Side-chain replacements in a minibinder against a SPOR domain-containing protein

The starting design was a 67-residue minibinder modelled against a SPOR domain-containing protein from Acinetobacter haemolyticus.

Target sequence: MVIVEAPSEASAPVSNDPAAAVAAEENPPQPHQASFILQVRSYPDPDSADARRAEIILNGLSADVVKSVENGKIWYRVVSGPYDSQDAAVAAQQTLQHSGIDSIVVKR

Starting binder sequence: SLRDRYVEMEARERPIEIDGRPARNFRVFLRDRDGRPAEVSINVSPFSQFRGLTKDRAIDIAIRALQ

Structure prediction before any mutation:
């Protein structure tokens, strides 16, 4: 059981929080030794990534799509988090696994 | 290759149980050329996209996840 650090940086957080009662509690991510992110899957097209992101949100978890480039090809990576602790990330992972959604825990 | 970005990479496999069913867990430990550690955990259940995972493939999956 292990936690993996992830580079969870929202370089362009597209957030239209409507006067949310809970203001920015984890905004920005904590810049300390470790952070915990679930990585679910990378897709070659953005529509597939968005569909999986929506599925994660239906499970009550946060989710985002992060664009990455590998060998000149664009990938759309679906992630959930960041989480404040290993236990939080593992609990989220189990929630997704119960719904048939694989994920890995990334700690940096 | 992406493995060249890391000076340490090791995968450890152990049996686990998920929802009362046998499963496998891989922990991948990595250290980059700047000395920064990272760790990736992968669970493999019977219906997982990671079915048949080996330690060598787990390392590659972990490295890609860290990019």

The binder's third strand lay along a target strand, with binder E39 and S41 making backbone hydrogen bonds to target K107 and V105. Binder V40, I42 and F50 gathered around target I104, while loop residues S48 and Q49 bonded to target D102. On one flank, binder I18 and D19 met target Q97 and H98; on the other, the backbone of binder helix residues A65 and L66 bonded to target Q39 and R108.

All structures, and all judgements of binding, were computed rather than measured. Each variant was made from, and compared with, the best design up to that point, called the template.

1. With I to M at position 42, the target was predicted to be engaged better than by the starting design. Both side chains rested against target I104 from the third strand. The binder moved somewhat, and its S48 lost the hydrogen bond to target D102. Flexible methionine may have fitted the hydrophobic surface better than branched isoleucine, although the contacts did not show why. This variant became the template.

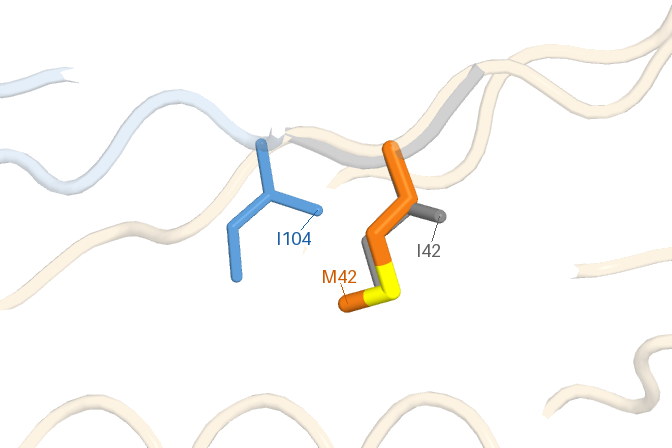
I to M at position 42 beside target I104, with the old binder overlaid on the new pose, the old side chain gray, the new one orange and target residues blue. Each close-up shows one of several predicted models, with close polar atoms joined by dashes; the description keeps to bonds found in a majority of the models.

2. The binder bearing R to K at position 64 and Q to Y at position 67 fell far short of the template in predicted binding. Binder R64 had formed a salt bridge with target E70, and Q67 had grazed target R108. The variant could not be placed reliably, so neither replacement could be singled out, and both were dropped.

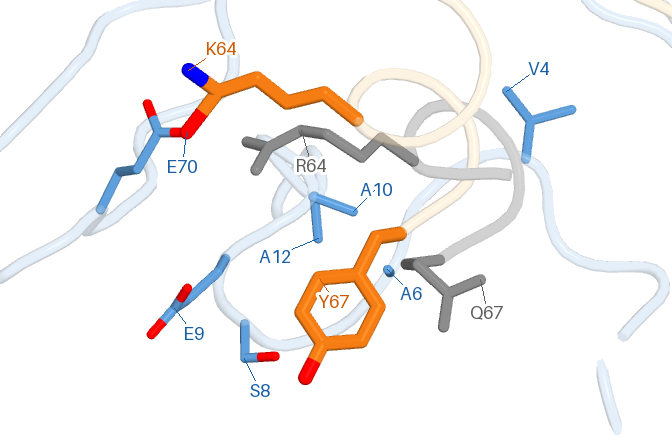
R to K at position 64 and Q to Y at position 67, with target residues including E9 and E70.

3. For I to V at position 61, computed affinity roughly matched the template's. Either helix residue only brushed target I104, so the missing methyl group probably mattered little, despite some movement of the binder. Isoleucine was retained.

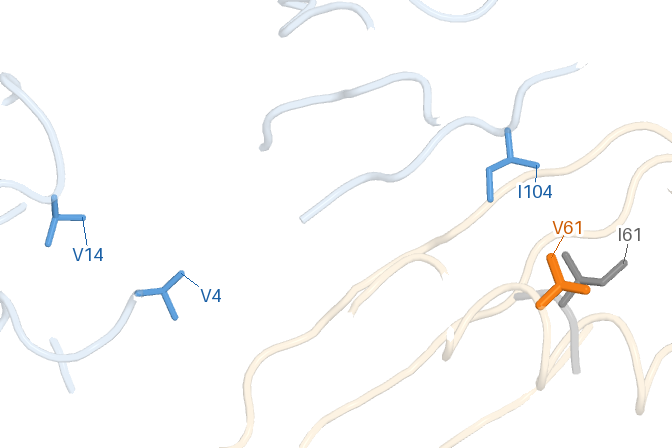
I to V at position 61, with target V4, V14 and I104.

4. When P to T at position 37 and A to S at position 65 were introduced, the predicted verdict was impairment. Position 37, in the third strand, stayed at the fringe of target R108. The backbone of binder A65 had bonded to target Q39 and R77, but S65 kept only Q39, and binder Q49 lost its hold on target D102. These losses may explain the result, but could not be assigned to either replacement. Neither was kept.

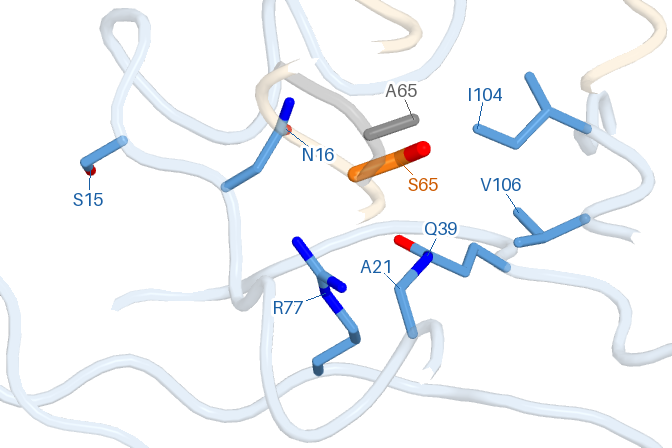
A to S at position 65, with target residues including Q39, R77, I104 and V106.

5. In terms of predicted binding, A to R at position 65 was a step backward. The alanine's backbone bonds to target Q39 and R77 gave way to a complex with no dependable arrangement. A long, positive side chain may be hard to accommodate so near target R77, and alanine stayed.

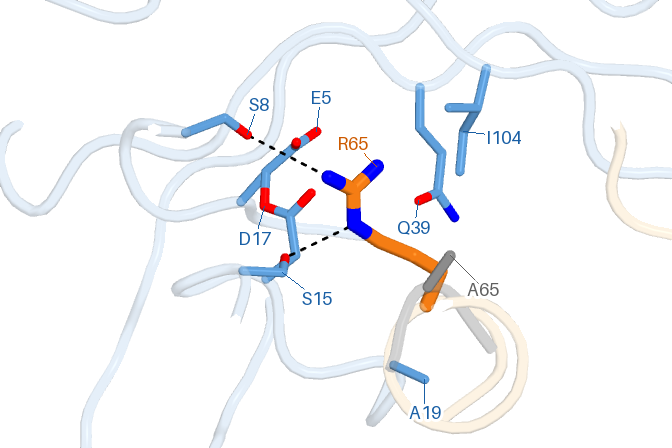
A to R at position 65, with target residues including Q39 and I104.

6. With R to Q at position 57 and L to E at position 66, the binder was expected to bind less strongly. Neither helix residue at 57 made lasting contact. Binder L66 had leaned on target R108 and bonded to it through the backbone, whereas E66 scarcely reached it in a rearranged complex. Opposite charges thus yielded no salt bridge. The replacements, whose effects were not separated, were discarded.

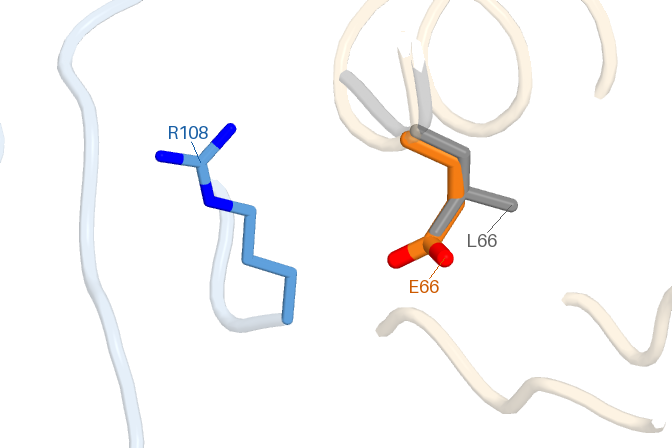
L to E at position 66 beside target R108, with the old binder overlaid on the new pose.

7. With E to G at position 39 and R to Y at position 64, modelled engagement was worse than the template's. Binder G39 lost the strand pairing and side-chain contact with target K107, consistent with glycine's poor strand propensity. Binder Y64 exchanged the salt bridge to target E70 for contact with S68 and R77 and a bond to the V69 backbone. The binder sat differently, and either loss could have been responsible. The template stood.

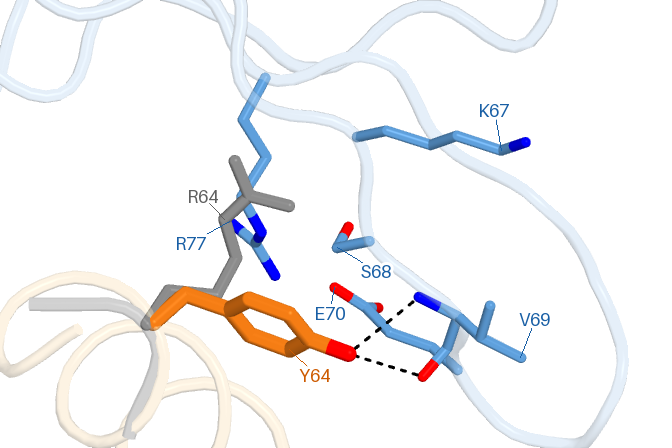
R to Y at position 64, with target K67, S68, V69, E70 and R77 and the old binder overlaid on the new pose.

8. The binder bearing L to I at position 66 underperformed the template in the prediction. Both the backbone bond and the packing against target R108 survived a shift in position, so the contacts did not explain the decline. Isoleucine's branching near the backbone may suit a helix less well. Leucine was kept.

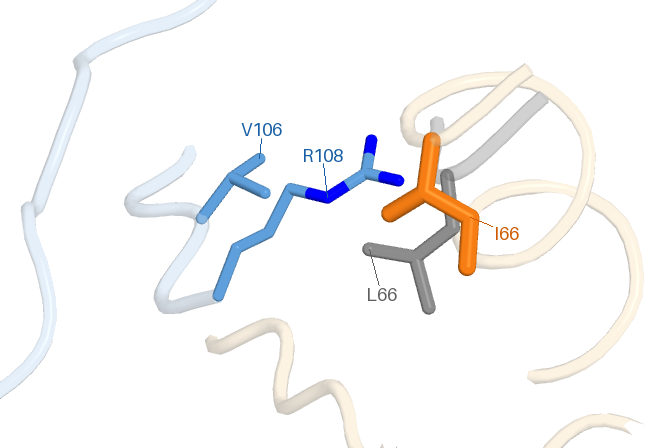
L to I at position 66, with target V106 and R108.

9. For R to I at position 64, computed affinity decreased. The salt bridge to target E70 disappeared, leaving only a glancing contact with target R77. A short hydrophobic side chain apparently could not substitute for the charge pair, and arginine remained.

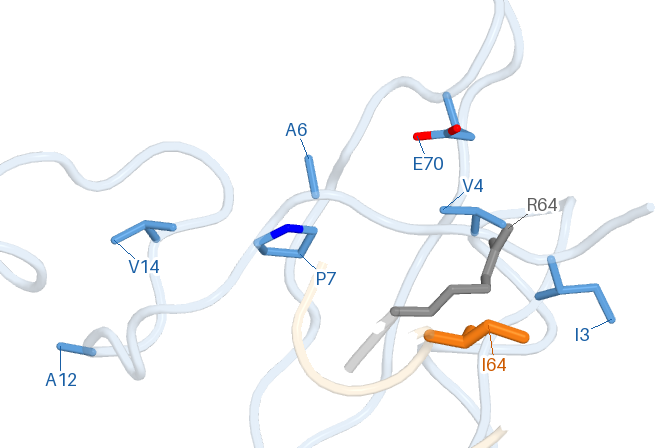
R to I at position 64, with target residues including V14 and E70.

10. When S to M at position 41 was introduced, the predicted verdict was improvement. Serine had contributed backbone pairing with target V105. Methionine preserved this, lay against target Q86, V90 and V105, and added a backbone bond to Q93. Its length probably let it cover surface beyond serine's reach. As the binder resettled, its S48 regained target D102 and its I18 left target Q97. This variant became the template.

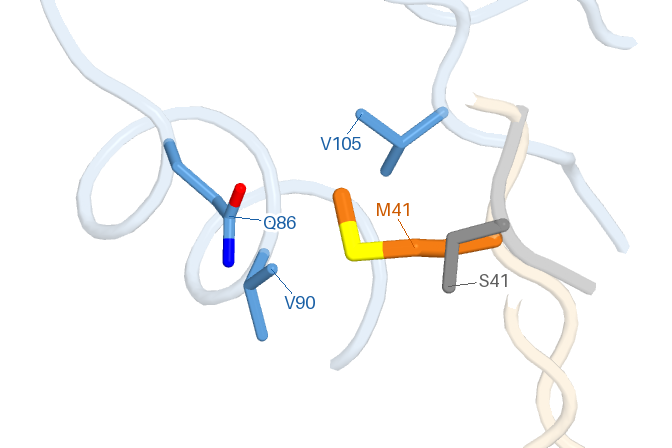
S to M at position 41, with target Q86, V90 and V105.

11. In terms of predicted binding, Q to R at position 49 was an advance. The loop residue kept its backbone bond and packing with target D102, and arginine added hydrogen bonds to the backbone of target V40 and D102. Its long reach and hydrogen-bond donors probably suited these carbonyl groups. The replacement was carried forward.

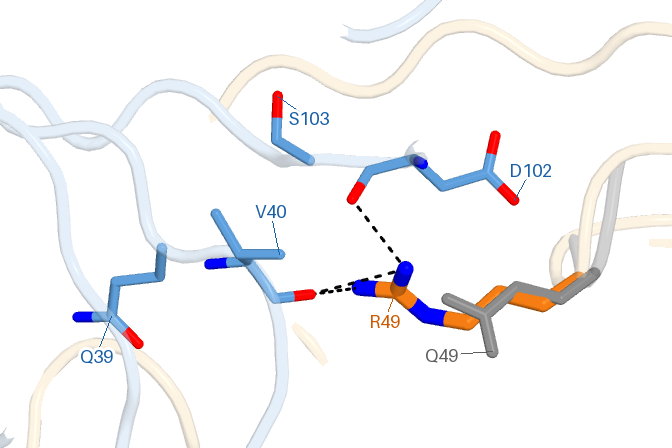
Q to R at position 49, with target Q39, V40, D102 and S103 and the old binder overlaid on the new pose.

12. With E to D at position 39, the binder was expected to bind far less strongly. Aspartate still touched target K107 but lost the backbone pairing. Binder V40, M41 and R49 also lost contacts with target V106, Q86 and the D102 backbone, respectively, although binder S45 gained a bond to target Q97. Aspartate, like glycine, favors strands poorly and may have loosened this one despite conserving the charge. Glutamate stayed.

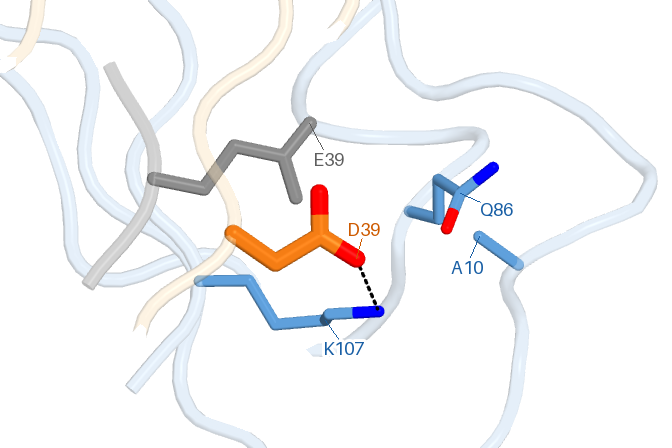
E to D at position 39, with target A10, Q86 and K107.

13. With S to K at position 45, modelled engagement was far worse than the template's. Serine had skimmed target Q97; lysine also approached D102, without forming a salt bridge. Binder S48 and R49 lost hydrogen bonds to target D102, and binder M41 left target Q86. The longer side chain may have disturbed the loop's fit, and it was not adopted.

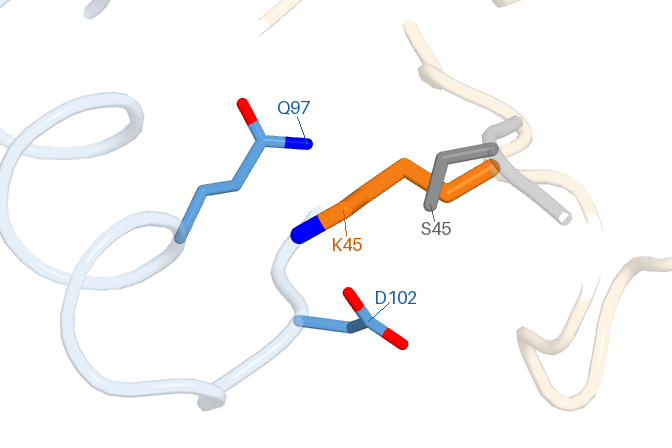
S to K at position 45, with target Q97 and D102.

14. The binder bearing R to K at position 64 performed much like the template in the prediction. Lysine preserved the salt bridge to target E70, suggesting that positive charge was what mattered. The backbone bond to target R77 was lost, while binder E39 gained a salt bridge to target K107. This cast suspicion on Y67 in variant 2, although the templates differed. Arginine was retained.

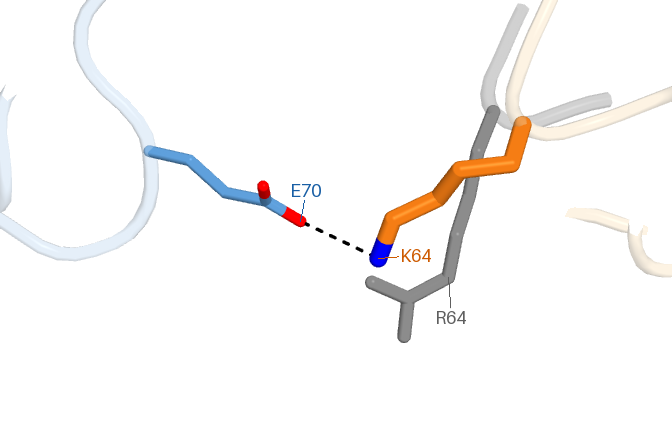
R to K at position 64, with target E70.

15. For D to R at position 34 together with P to K at position 46, computed affinity increased. Neither loop position held a persistent target contact before or after, but the binder shifted and its R49 gained a salt bridge to target D102. Added positive charge or altered loop flexibility may have helped, though neither replacement could be credited alone. Both entered the template.

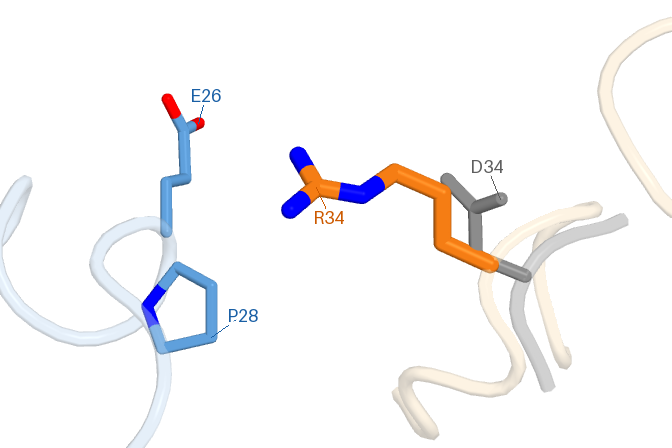
D to R at position 34, with target E26 and P28.

16. When F to Y at position 50 was introduced, the predicted verdict was impairment. Phenylalanine in this loop had lain against target D102 and I104; tyrosine kept only I104, and binder M41 lost its backbone bond to target Q93. The added hydroxyl may have fitted poorly and displaced the binder. Phenylalanine was kept.

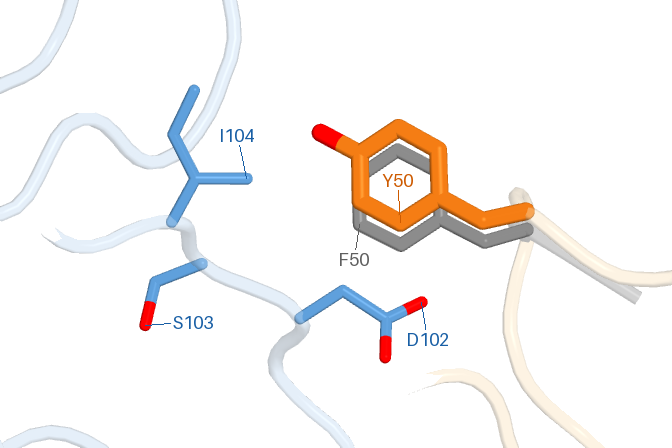
F to Y at position 50, with target D102, S103 and I104.

The best design overall was variant 15, carrying R34, M41, M42, K46 and R49. Its predicted binding was far better than the starting design's, and its interface was modelled with confidence.

Final binder sequence: SLRDRYVEMEARERPIEIDGRPARNFRVFLRDRRGRPAEVMMNVSKFSRFRGLTKDRAIDIAIRALQ

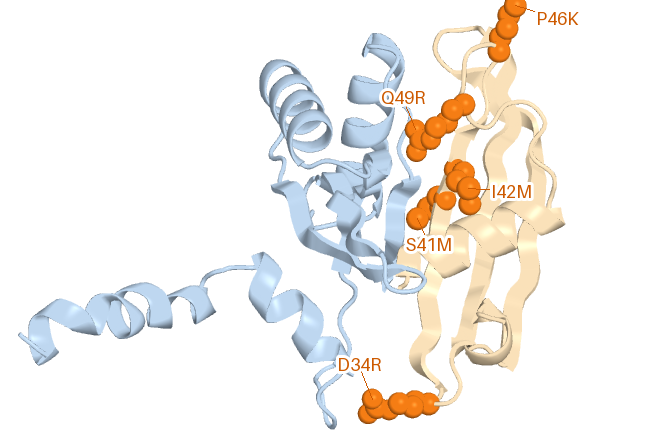
The final complex, with the target pale blue, the binder pale orange and side chains that differ from the start as orange spheres.

The predictions favored a binder strand paired with target V105 and K107, with glutamate at binder position 39 and methionines at 41 and 42 covering target Q86, V105 and I104. Around target D102, they favored a small residue at binder position 45, phenylalanine at 50 and arginine at 49, despite the nearby like charge of target R41. In the helix, they favored a positive side chain at 64 for target E70, alanine at 65 and leucine at 66 against target R108. Binder R34 and K46 were supported only as a pair, and the contacts of I18 and D19 with target Q97 and H98 went untested. The replacements to avoid, on these predictions, were aspartate at 39, lysine at 45, tyrosine at 50, isoleucine at 64 or 66 and arginine at 65.